# Editing a nanobody against a RelE/ParE family toxin

The target is a type II toxin-antitoxin system RelE/ParE family toxin from Campylobacterales.

Target sequence: MTDYVLEFHPSALKELKKLDNQIQNFVIISIEIFINSYSVEYENEMVKSSKIKKLKGKWQGFFRLRLRNYRVIYEKIDNKLVIHIVRIAHRKEVY

Starting nanobody, numbered sequentially along the chain: QVQLQESGGGLVQAGGSLRLSCAASGSNILILPAGWYRQAPGKQRELLASIDALGDTNYADSVKDRFTISRDNAKNTVYLQINSLKPEDTAVYYCNSRIFSIDTGVGEYWGQGTQVTVSS

All structures and binding effects here are computed estimates, untested by experiment.

## 1. Ala53Val

The binder's Ala53, in CDR2, rests against the target's Ile29. True or false: Ala53Val is predicted to favor binding over the starting design.

True. Valine keeps Ile29 and also reaches the target's Glu32, probably filling the space along that helix better. Elsewhere, the binder's Asp103 gains a salt bridge to the target's Lys17, while its Leu30, Leu32 and Pro33 lose packing against the target's Asn25, Ile28 and Glu32, respectively. This mutant becomes the reference, the design to beat.

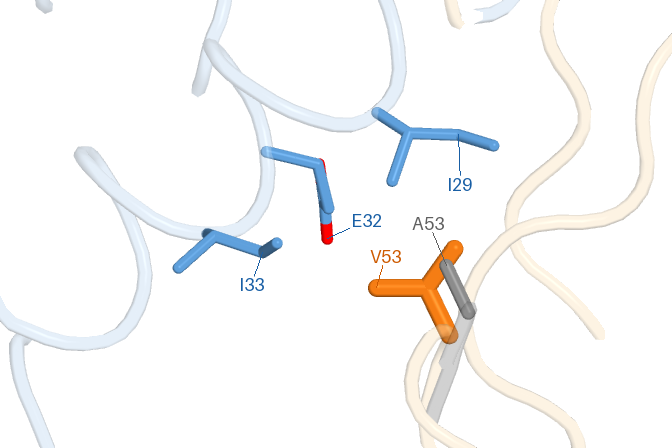
Ala53Val beside Ile29, Glu32 and Ile33, with the old side chain gray, the new one orange and target residues blue. Only one of the repeated predictions is pictured each time, with dashes for its possible hydrogen bonds; the text follows the consensus of the predictions, so the two can differ.

## 2. Leu32Arg

In CDR1, the binder's Leu32 leans on the target's Glu32. Is Leu32Arg a predicted gain, loss or wash?

A large loss. The mutant has no reliable docked position. Arginine could in principle pair with glutamate, but a long, charged side chain probably fits poorly beside the target's nonpolar Ile28 and Ile29.

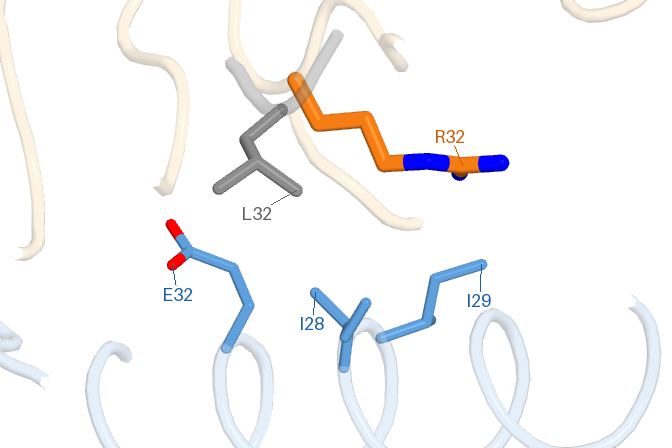
Leu32Arg laid onto the earlier design's pose, near the target's Ile28, Ile29 and Glu32.

## 3. Phe100Ile

The binder's Phe100, in CDR3, nestles among the target's Phe8, Leu13, Leu16 and Ile28. Does Phe100Ile loosen the modeled hold?

Yes, severely, and the binder's placement becomes uncertain. Isoleucine is hydrophobic too, but it likely cannot span this patch as the broad aromatic ring does.

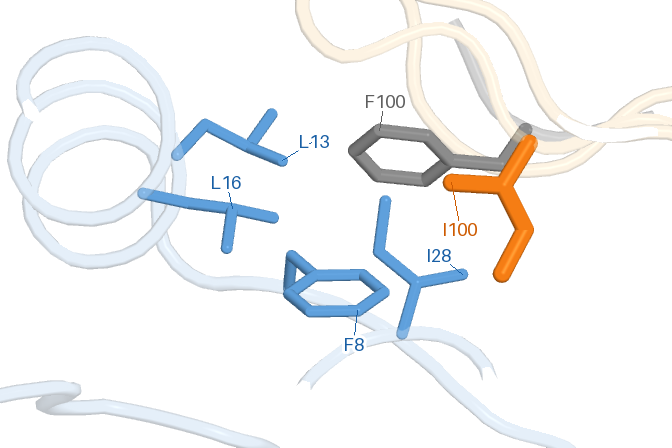
Phe100Ile among the target's Phe8, Leu13, Leu16 and Ile28.

## 4. Asp103Gly

Asp103, in CDR3, pairs with the target's Lys17. What's the computed verdict on Asp103Gly?

Unfavorable: weaker binding. Glycine only grazes the target's Leu13. Losing the salt bridge is the likely cost, and a floppier loop may add to it.

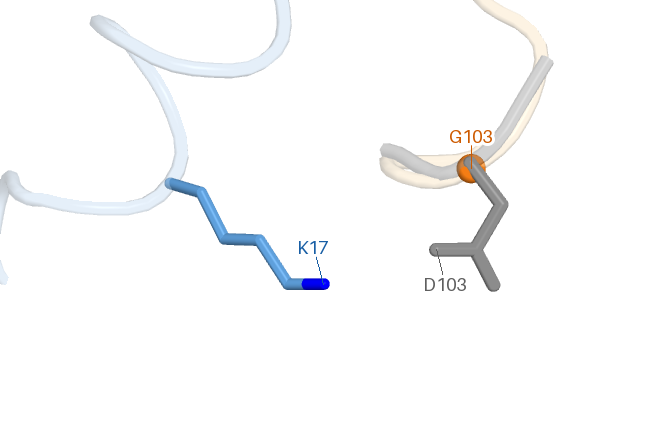
Asp103Gly beside the target's Lys17.

## 5. Val53Thr

The binder's Val53 contacts the target's Ile29 and Glu32. Is predicted binding lost with Val53Thr?

Yes, it declines. Threonine retains Ile29 but lets go of Glu32. It has nearly valine's shape, with a hydroxyl replacing one methyl, which suggests that this spot rewards nonpolar surface.

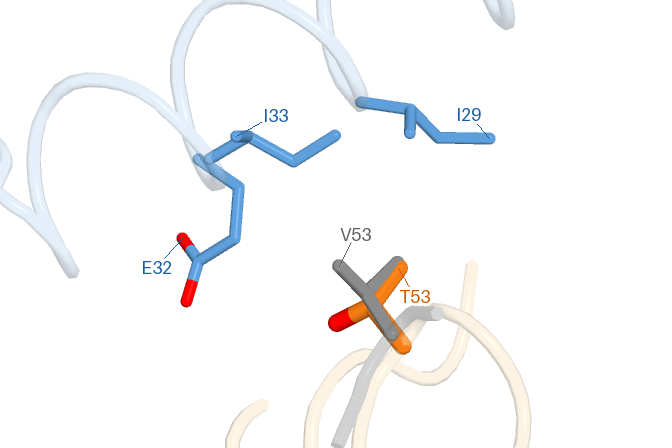
Val53Thr near the target's Ile29, Glu32 and Ile33.

## 6. Gly105Tyr

Gly105, in CDR3, just brushes the target's Phe8 and Leu13. True or false: Gly105Tyr should improve on the reference's predicted binding.

False; it is strongly disfavored, and no convincing complex emerges. The loop may run too close to the target to admit a side chain, or may need a backbone bend that glycine makes easily.

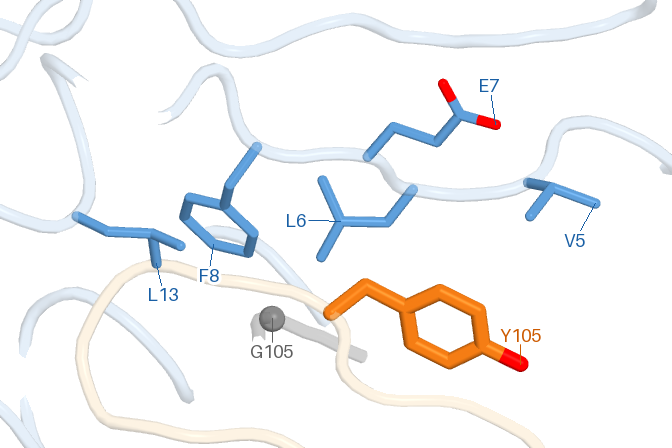
Gly105Tyr laid onto the earlier design's pose, near the target's Val5, Leu6, Glu7, Phe8 and Leu13.

## 7. Arg98Asn

Arg98, in CDR3, forms a salt bridge with the target's Glu32. A quick check on Arg98Asn: does the prediction rise, fall or hold?

It falls. Asparagine, shorter and neutral, makes no lasting contact with the target. The binder's Pro33 settles back against Glu32, but that apparently cannot replace the charge pair.

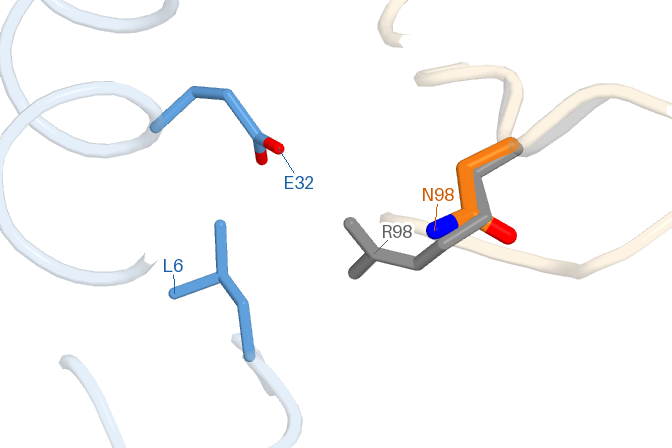
Arg98Asn with the target's Leu6 and Glu32.

## 8. Leu32Trp

Back in CDR1, Leu32 lies against the target's Glu32. Does Leu32Trp reduce the binder's expected grip?

Yes, greatly. The mutant cannot be placed with confidence. Tryptophan's rigid double ring is probably too bulky for the space beside the helix.

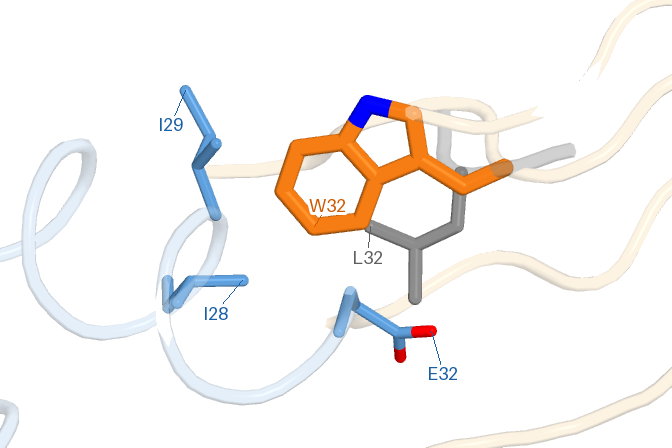
Leu32Trp near the target's Ile28, Ile29 and Glu32.

## 9. Thr104Tyr

Thr104, in CDR3, makes glancing contact with the target's Leu13. What's the modeled verdict on Thr104Tyr?

No real change, so the reference stays. Tyrosine also only skims Leu13, suggesting that this side chain points mostly away from the interface.

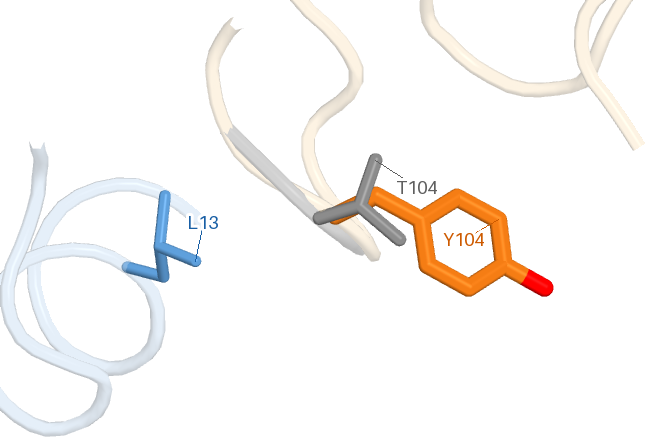
Thr104Tyr beside the target's Leu13.

## 10. Leu32Phe

The binder's Leu32 has one packing partner, the target's Glu32. Does Leu32Phe cost any predicted binding?

Yes, binding weakens. Yet phenylalanine touches the target's Ile28 and Ile29 as well as Glu32, and the binder's Val53 picks up the target's Ile33. These contacts don't explain the decline; perhaps the ring fits only with some strain.

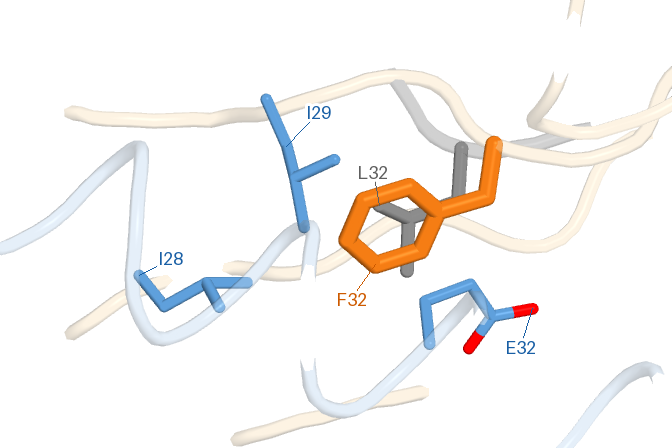
Leu32Phe with the target's Ile28, Ile29 and Glu32.

## 11. Leu30Ser

Leu30, in CDR1, covers the target's Ile28 and Ile29. True or false: Leu30Ser is expected to favor binding.

False; the predicted loss is large, with no dependable binding orientation. Small, polar serine presumably leaves those two greasy side chains uncovered.

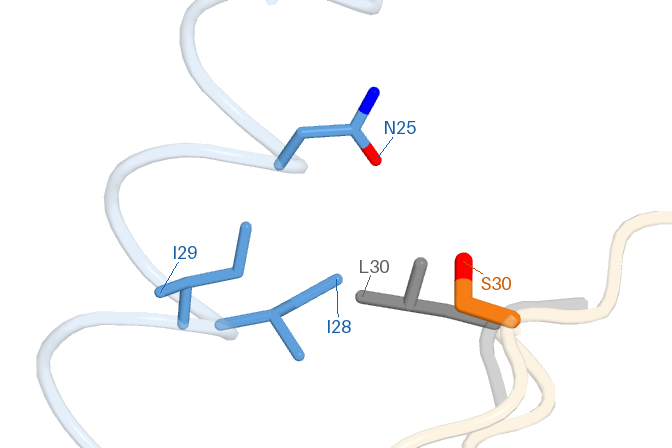
Leu30Ser near the target's Asn25, Ile28 and Ile29.

## 12. Pro33Ser

Pro33, in CDR1, has only faint contact with the target's Glu32. For Pro33Ser, is the forecast a gain, a loss or a wash?

A large gain. Serine has no persistent contact with the target, so direct interactions don't account for it. Removing proline's ring frees the backbone and restores an amide hydrogen, which may let CDR1 sit more comfortably. This mutant, carrying Val53 and Ser33, is the new reference.

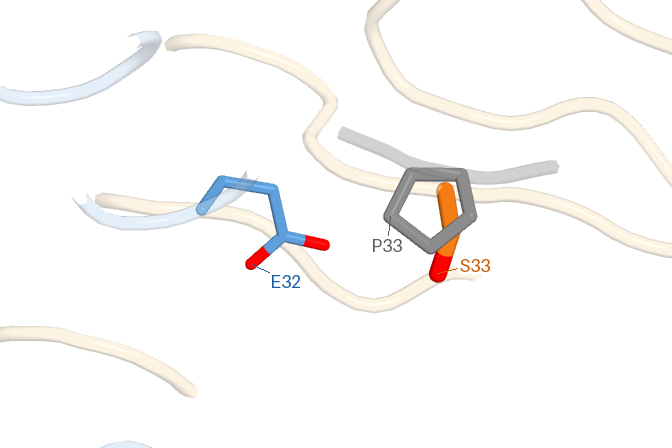
Pro33Ser near the target's Glu32.

## 13. Val106Asp

Val106, in CDR3, sits against Leu6 and Phe8 on a target strand. Does Val106Asp weaken the computed hold?

Yes, sharply. Aspartate keeps only marginal contact with both. Its charge favors water, so it is probably a poor partner for this hydrophobic surface.

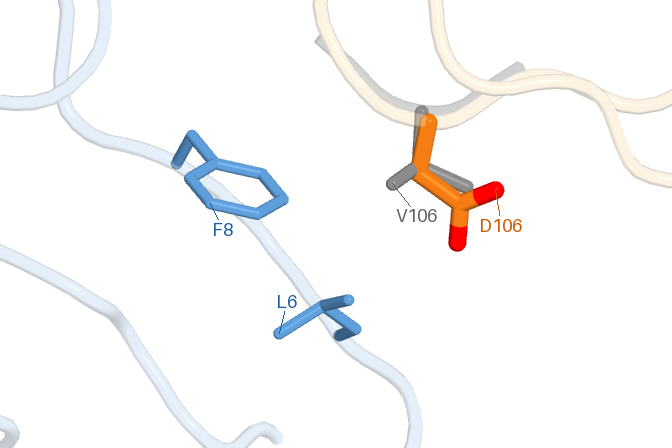
Val106Asp beside the target's Leu6 and Phe8.

## 14. Asp52Tyr

Asp52, in CDR2, lightly touches the target's Asn36. What's the verdict on Asp52Tyr?

Unfavorable: predicted binding is weaker. Tyrosine finds no stable partner on the target. So faint a lost contact explains little, and aspartate may instead help shape its own loop.

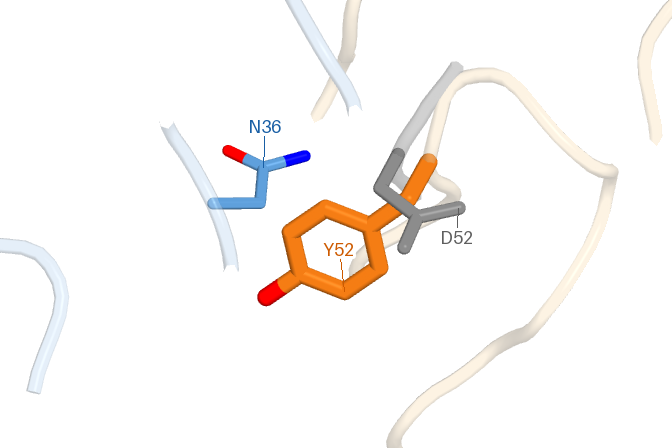
Asp52Tyr near the target's Asn36.

## 15. Val53Ile

Val53 still rests on the target's Ile29 and Glu32. Is modeled binding lost with Val53Ile?

No, it's preserved at about the same level, and the reference keeps valine. Isoleucine meets the same two residues. Alongside alanine and threonine, this suggests that a branched, nonpolar side chain suits the site, with valine already large enough.

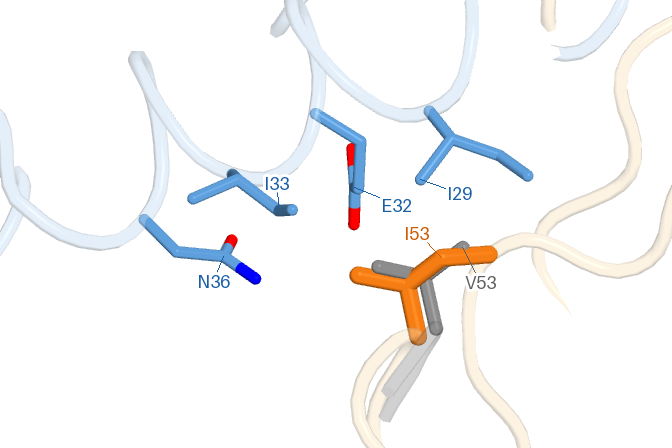
Val53Ile with the target's Ile29, Glu32, Ile33 and Asn36.

## 16. Leu32Ile

In this reference too, Leu32 contacts the target's Glu32. True or false: Leu32Ile would strengthen predicted binding.

False; it weakens it greatly. Isoleucine keeps Glu32, and the binder's Leu30 and Val53 add the target's Asn25 and Ile33, respectively. But the binder's Val106 loses its packing on the target's Leu6 and Phe8. Branching closer to the backbone may shift the whole binder. With arginine, tryptophan and phenylalanine also faring worse, leucine's particular shape seems to matter.

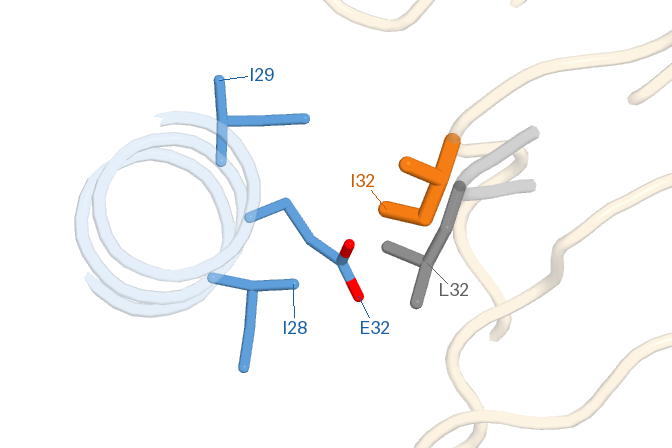
Leu32Ile near the target's Ile28, Ile29 and Glu32.

## 17. Gly105Ala

Gly105 now grazes only the target's Leu13. Is Gly105Ala a computed gain, loss or wash?

A large loss. Alanine brushes the target's Phe8 and Leu13, and the binder's Leu30 gains the target's Asn25, but Val106 again loses its packing on the target's strand. As with tyrosine, a side chain here probably crowds or reshapes the loop, and even a methyl seems too much.

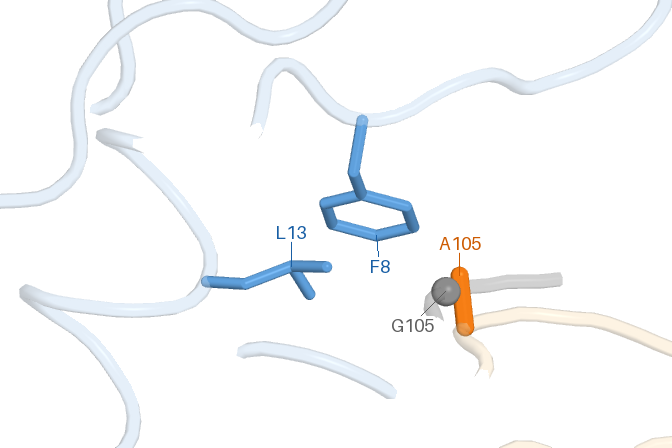
Gly105Ala beside the target's Phe8 and Leu13.

## 18. Thr104Val

Thr104 remains at the fringe of the target's Leu13. Does Thr104Val reduce the predicted hold?

No, it is essentially unaffected, and the reference stands. Valine touches Leu13 just as lightly, so, as with tyrosine, the side chain likely contributes little.

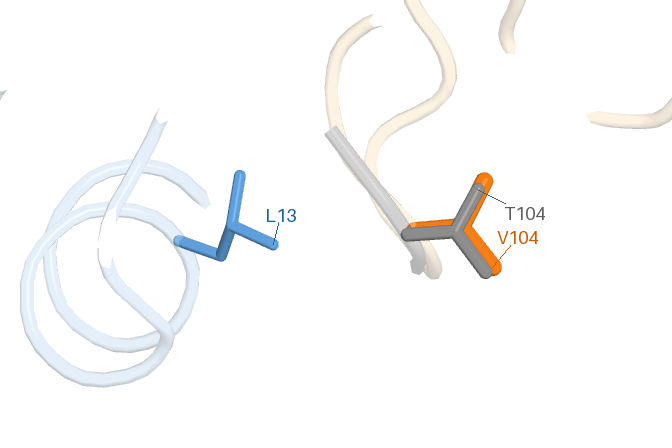
Thr104Val beside the target's Leu13.

## What this target wants

The best design carries Ala53Val and Pro33Ser. It is predicted to bind far better than the starting nanobody, with a confidently modeled interface.

Final sequence: QVQLQESGGGLVQAGGSLRLSCAASGSNILILSAGWYRQAPGKQRELLASIDVLGDTNYADSVKDRFTISRDNAKNTVYLQINSLKPEDTAVYYCNSRIFSIDTGVGEYWGQGTQVTVSS

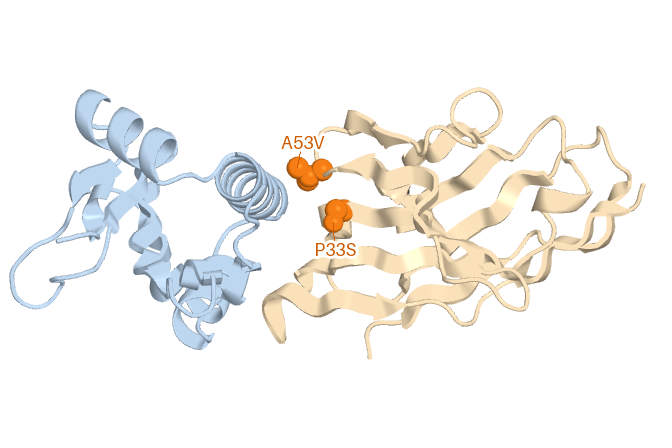
The final complex, with the target pale blue, the binder pale orange and the side chains that differ from the start as orange spheres.

The predictions favor well-fitted hydrophobic side chains. In CDR3, that means aromatic Phe100 against the target's Phe8, Leu13, Leu16 and Ile28, and nonpolar Val106 against the target's Leu6 and Phe8. Along the helix bearing the target's Ile28, Ile29 and Glu32, it means leucines at binder positions 30 and 32, and valine or isoleucine at 53. The binder's Leu54 and Ile102 also meet the target, at Ile33 and at Leu16 and Lys17 respectively, though neither was varied.

Two charge pairs appear worth keeping: the binder's Arg98 with the target's Glu32, and its Asp103 with the target's Lys17. Loop shape seems important too, with glycine favored at binder position 105, serine over proline at 33 and aspartate over tyrosine at 52. Position 104 accepts threonine, tyrosine or valine.

The predictions argue against polar residues at binder positions 30, 53 and 106, shrinking Phe100, changing the shape of Leu32 and adding a side chain at 105, even when an edit brings new contacts.